Designing a minibinder against the phosphatase KdsC

The target is 3-deoxy-D-manno-octulosonate 8-phosphate phosphatase KdsC.

Target sequence: MPALSFPPELLLKAQGGAQGLKAAIFDVDGVLTDGRIYIGADGESVKAFSTLDGHGLKLLRQAGIEPVVITGRDSPAVRRRVADLGLAEAVYGVHDKLAAAAALLARRGWAWDELAAIGDDWPDLPLLVRAGFACAPANAHVEVKAVAQHVTTASGGHGAAREFCDLLLVACGRYEALLRGHLTSLDTA

Starting binder: SEEEELRRAQERLYDAFRRALRPVYKSKDGLSEEGARRMYRIRRQYREEMQAIEERLREVEERRRRR

Backbone model:
Amino acid sequence: MPALSFPPELLLKAQGGAQGLKAAIFDVDGVLTDGRIYIGADGESVKAFSTLDGHGLKLLRQAGIEPVVITGRDSPAVRRRVADLGLAEAVYGVHDKLAAAAALLARRGWAWDELAAIGDDWPDLPLLVRAGFACAPANAHVEVKAVAQHVTTASGGHGAAREFCDLLLVACGRYEALLRGHLTSLDTA
Amino acid sequence: SEEEELRRAQERLYDAFRRALRPVYKSKDGLSEEGARRMYRIRRQYREEMQAIEERLREVEERRRRR
């Protein structure tokens, strides 16, 4: 079991065993990135993402917790990253994250208490107050941390999203099996 | 031990927090603006209390590491 600052047994107990969460919503800027944006004369130039975070999102999907991106910016870098990670659910250029999330939940038949969310700034508050599990990275605004069930040790773009993913994987009972699979050499290629 | 007592306090606090939230999720109106304000207040109280426990746990861990 990983050394986590939040005891995942509490989340597992609250969700009735290994099941309960259907999806996890990720903000981009300040969560999957460090919150800095690089703007040239023609718009946003680049974004830097953590590979640990990307692997965490892929592992969530393998565990049956759909990773979802909802972001206020319509960024070509984010669209490319989402495509590279193979994510099925992303909403870009959103000014009303509550409306976007509500529409997604209605389409997929998910309830708010089946949702985890991680966000760093005030636009994320409508999601964070409603989500079954609300998380904030270490670099989040103080008002966002104040409503989080957990504040990560790591900052956005520096492993906060991976820490959140690891917590969810332990809570759903899939962490050890996924880790073991990466340790075991299989002669079936 | 002090660590064990703090961990039990975390469990009791989290259980109380989830019990306070459960009826809001189950109410049709609980996910409205009024329900969100109720969840907000419950979450702020939870966070304040949990942060105090987390700070004490870090202090216990630090003292143990220095021995």

Nothing here is measured in the lab: every structure is computed, and every effect is called from the predicted interface.

1. With the starting binder as the template, the predicted outcome for G30->A and E54->M is a large loss. Neither original residue holds a steady contact. A30, in the binder's loop, gains a backbone hydrogen bond to target R130, while M54, in helix 2, grazes target S5. Binder Y46 and R47 lose their hydrogen bonds to the backbone of target Q149, which may contribute, but the contacts hardly explain so large a drop.

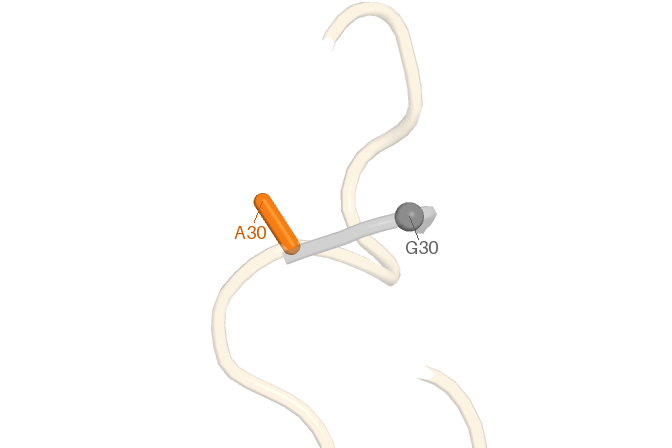
G30->A, with no target residue near enough to draw; close-ups show old side chains in gray, new ones in orange and target residues in blue. Only one of the repeated predictions is pictured each time, with dashes for its possible hydrogen bonds; the text goes by what most predictions agree on, which may be fewer bonds.

2. R43->Y with R44->A, both in helix 2, is predicted to be a big setback from the template. Binder R43 had hydrogen-bonded to target Q149 and the backbone of L128, V129 and A131, while R44 formed a salt bridge with target E143. The variant cannot be placed reliably. A rigid ring may fit poorly at 43, and alanine cannot replace the charge at 44.

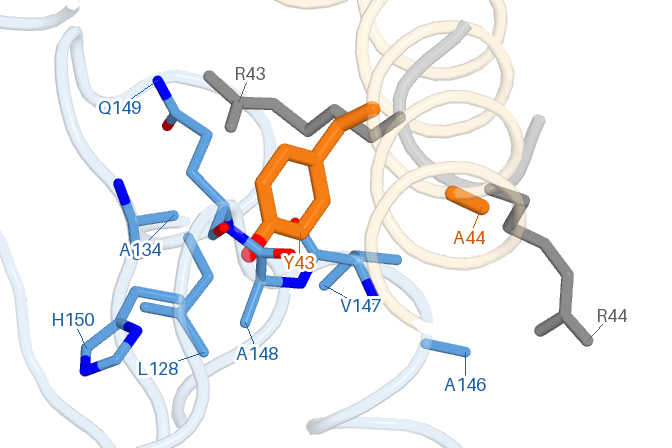
R43->Y and R44->A laid onto the template's pose, near target L128, A134 and A146 through H150.

3. L21->K with A36->T is expected to improve binding. In helix 1, L21 had no steady partner, whereas lysine reaches target D113 for a salt bridge. In helix 2, A36 only brushed the target, but threonine rests against target P126 and hydrogen-bonds to R130. The binder also resettles, with its E11 moving from target L10 to L12. Either new polar contact could be responsible, and both mutations go into the template.

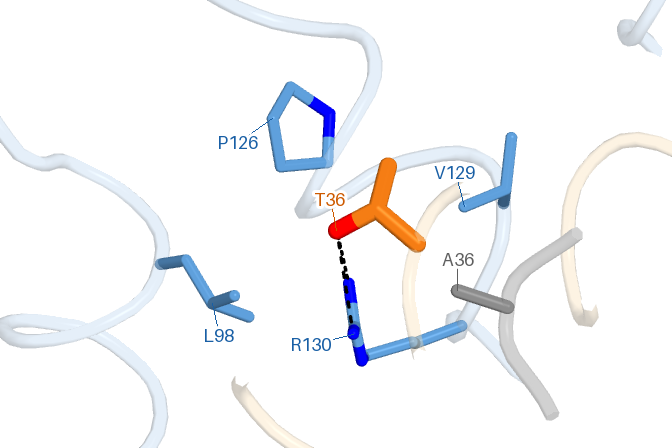
A36->T beside target L98, P126, V129 and R130.

4. The variant with Y40->W and R44->Y is predicted to bind less tightly than the template. Binder Y40 lay against target V129 and V147 and hydrogen-bonded to E143. Tryptophan keeps V147 and reaches L125, but gives up V129 and the hydrogen bond. Y44 only skims target A146, where arginine lay along both A146 and V147. These larger rings probably fit the hydrophobic patch less snugly.

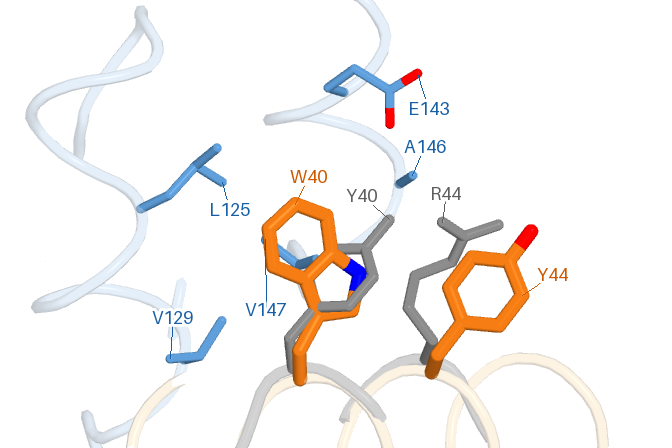
Y40->W and R44->Y with target L125, V129, E143, A146 and V147.

5. R18->K with K21->Y performs far worse than the template in the prediction. Binder R18 just reached target D113, and K18 has no steady contact. Y21 leans on target R130 and hydrogen-bonds to the backbone of R130 and A131, but sacrifices the D113 salt bridge. Meanwhile binder Y25 loses its hold on R130. The new ring may be displacing its neighbour while leaving D113 without a positive partner.

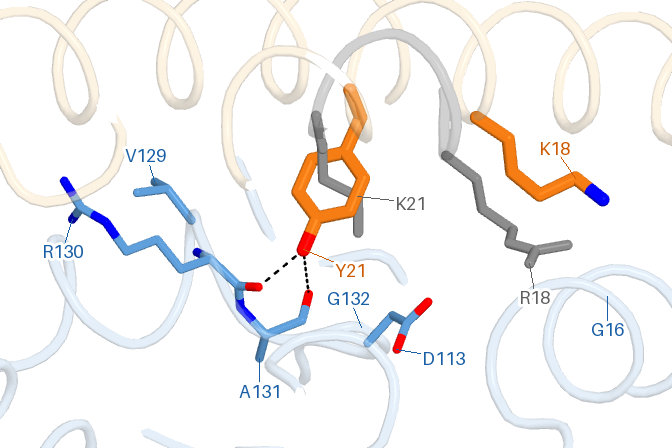
R18->K and K21->Y near target G16, D113 and V129 through G132.

6. With R43->S and Y46->H, the modelled interaction is favoured over the template's. Serine gives up the arginine's hydrogen bonds yet stays against target V129 and V147. Histidine keeps the tyrosine's contact with target E9 and adds a hydrogen bond to it. Binder Y40 now reaches target L125, R47 meets A148, and K21 trades D113 for the backbone of A131. A small residue at 43 may let helix 2 seat better, though H46 could equally account for the gain. Both are carried forward.

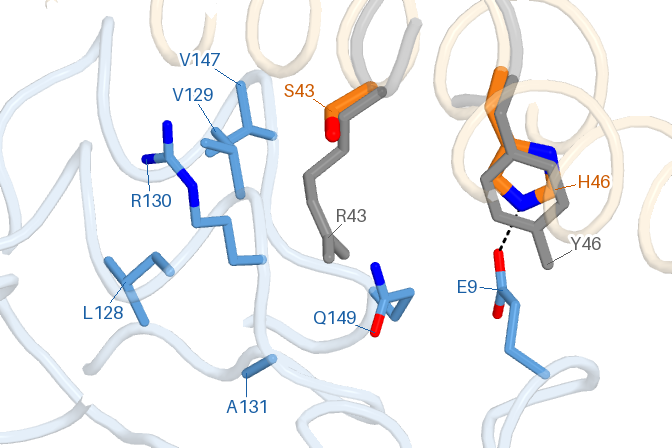
R43->S and Y46->H among target E9, L128 through A131, V147 and Q149.

7. Against this new template, the computed outcome for Y25->L and Y40->F is a wash. L25, in helix 1, still touches target W112 and R130, and F40 still covers target L125, V129 and V147. The tyrosines' hydrogen bonds, to the R130 backbone and to E143, disappear, as does binder R44's packing against target A146 and V147. Hydrophobic contact therefore seems to matter more than the hydroxyls at 25 and 40. The template keeps its tyrosines.

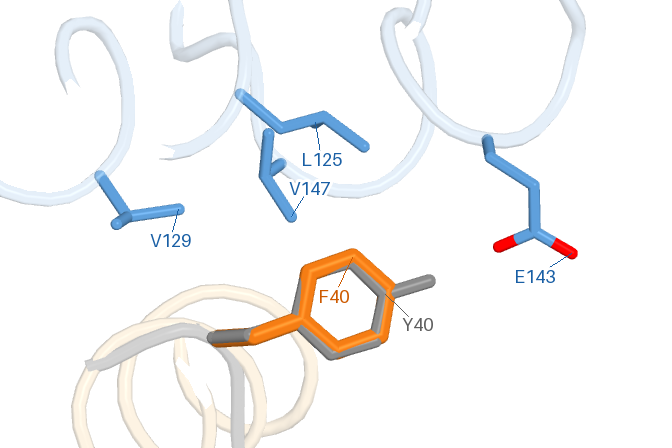
Y40->F against target L125, V129, E143 and V147.

8. K21->L with M39->Y is predicted to fall well behind the template. Binder K21 had donated a hydrogen bond to the backbone of target A131, and M39, in helix 2, lay over target V129 and R130. No trustworthy binding arrangement emerges. Leucine cannot make that bond, and tyrosine may be too stiff for a spot that methionine can mould to, but the effects cannot be separated.

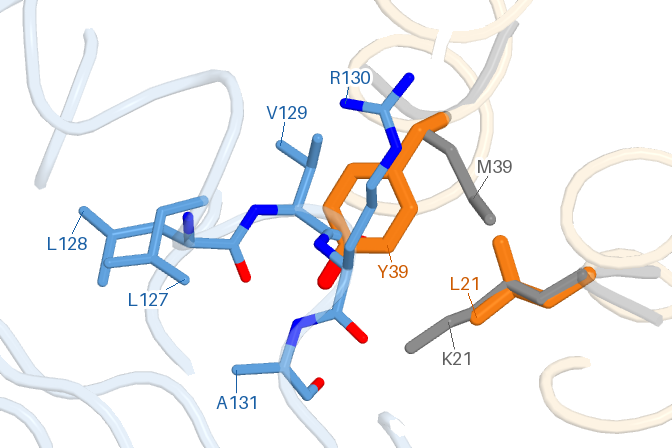
K21->L and M39->Y laid onto the template's pose, beside target L127 through A131.

9. L31->I with S32->L, both in the loop, is expected to weaken binding sharply. Binder L31 touched target L98 and S32 grazed target R130, whereas neither replacement holds a contact. The binder moves, and helix 1 loses its E11 contact with target L12 and its Y14 contact with target E9. Branching near the backbone at 31, or a greasy residue at 32, may reshape the loop and disturb distant contacts.

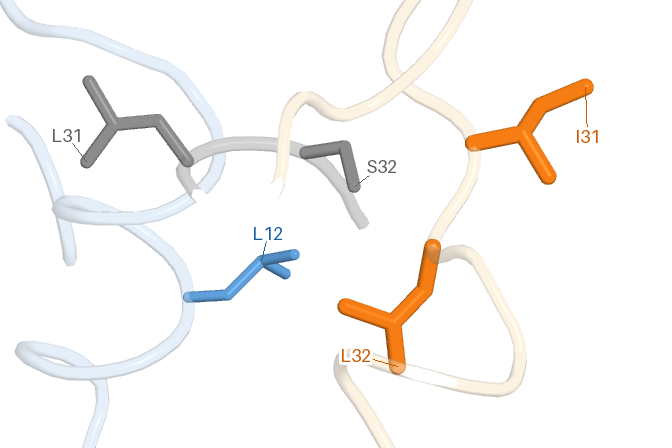
L31->I and S32->L near target L12, with the template laid onto the new pose.

10. The variant with Y25->K and L31->D is modelled as binding less tightly than the template. K25 retains the tyrosine's contacts with target R130 but leaves W112. D31 abandons target L98 for a salt bridge with R130. The charge pairing looks attractive, but exposed salt bridges compete with water, and this one apparently cannot repay the lost hydrophobic contacts.

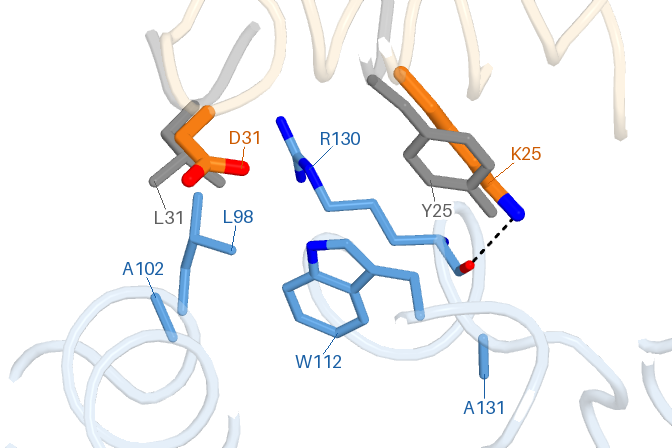
Y25->K and L31->D with target L98, A102, W112, R130 and A131.

11. Y14->Q with R44->K is predicted to perform worse than the template. In helix 1, Y14 spanned target E9, L12 and K13, and glutamine retains only K13. K44 preserves the salt bridge to target E143 but leaves A146 and V147. Binder H46 also loses target E9, and R18 loses a salt bridge to target D113. Since step 7 tolerates the loss of packing at 44, the missing ring at 14 is the likelier cause.

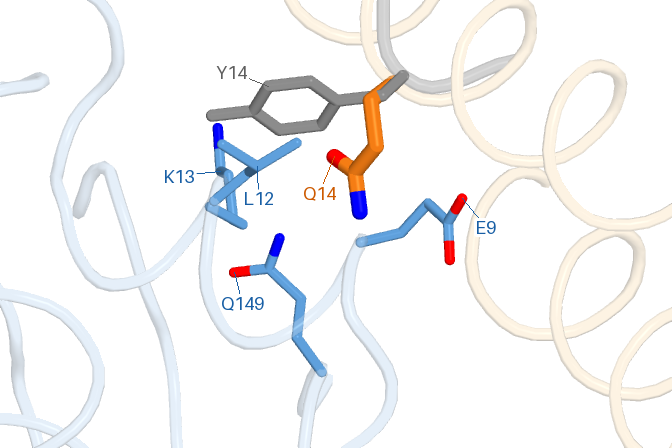
Y14->Q beside target E9, L12, K13 and Q149.

12. With Y25->A and L31->W, the computed interaction is disfavoured relative to the template. Alanine loses the tyrosine's contacts with target W112 and R130. Tryptophan keeps the leucine's partner, target L98, and spreads onto W112 and R130 itself. Reaching the same residues from the loop does not seem to replace a substantial side chain on helix 1, although the tryptophan may carry its own cost.

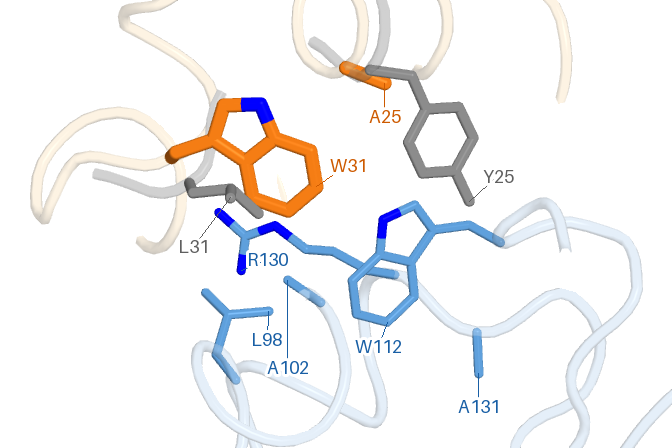
Y25->A and L31->W around target L98, A102, W112, R130 and A131.

13. The predicted result for L31->A and Y40->A is a large loss against the template. A31 scarcely reaches target L98. A40 only brushes target V129 and V147, losing L125 and E143 altogether. Binder S43 also leaves target V129, and R47 loses target V147 and a salt bridge with E9. Set beside the phenylalanine in step 7, this suggests that a ring at 40 helps seat helix 2, though A31 may share the blame.

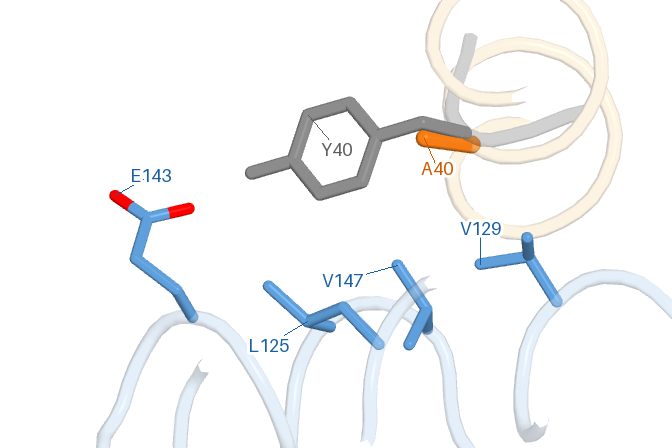
Y40->A facing target L125, V129, E143 and V147.

14. F17->L with E54->N is modelled as a major retreat from the template. Binder F17, in helix 1, only grazed target Q149. E54 rested on target P8, close to the like charge of target E9, so removing its charge might seem helpful. Yet the variant has no dependable placement, and these modest contacts do not explain why. Asparagine is a poor helix former, so the binder's own fold may be involved.

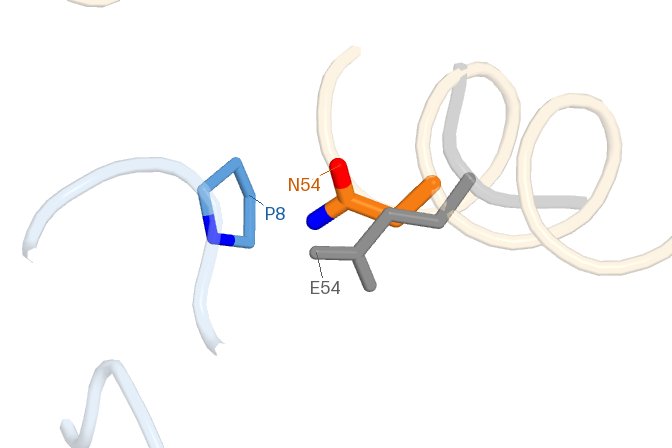
E54->N laid onto the template's pose, next to target P8.

15. S32->T with G35->F is expected to bind more weakly than the template. Both original residues lightly touch target R130. T32 gains a backbone hydrogen bond to it, but F35, in helix 2, makes no more contact than glycine did. Binder R18 loses its salt bridge to target D113, and S43 slips off target V129. The added bulk may nudge the binder out of position without adding useful packing.

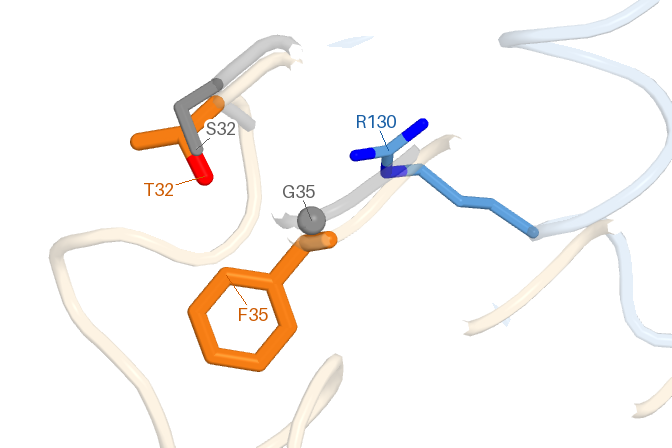
S32->T and G35->F beside target R130.

The best design is the template from step 6, carrying L21->K, A36->T, R43->S and Y46->H. It has a confidently modelled interface and is predicted to bind far better than the starting binder.

Final binder: SEEEELRRAQERLYDAFRRAKRPVYKSKDGLSEEGTRRMYRISRQHREEMQAIEERLREVEERRRRR

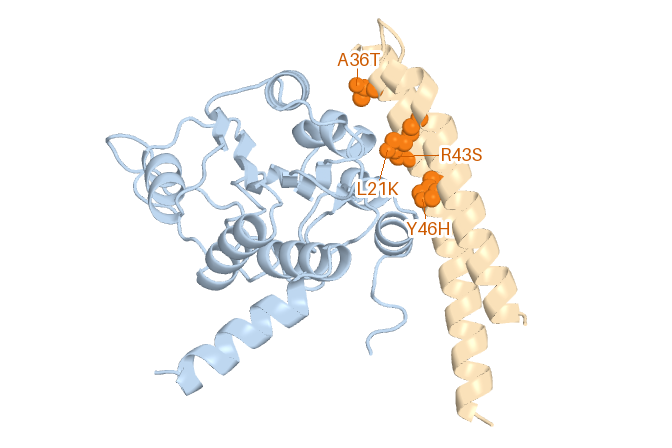
The final complex, with the target pale blue, the binder pale orange and the side chains that differ from the start as orange spheres.

Because the mutations come in pairs, preferences at single positions remain inferences. The predictions favor hydrophobic coverage: tyrosine or phenylalanine at binder position 40 over target L125, V129 and V147, tyrosine or leucine at 25 against target W112 and R130, and tyrosine at 14 across target E9, L12 and K13. They also favor keeping L31 on target L98 and the flexible M39 over target V129 and R130.

Around these contacts, the predictions favor lysine at binder 21 near the target A131 backbone, threonine at 36 for target R130, and a small serine at 43 together with histidine at 46 for target E9. Binder arginines 18, 44 and 47 complement target D113, E143 and E9. The changes to avoid are trimming 25 or 40 to alanine, trading their kind of hydrophobic contact for charge, putting large rings at 21, 35, 39, 43 or 44, and enlarging 40 to tryptophan. The loop and E54 are best left alone, since every variant that alters them is predicted to bind less well.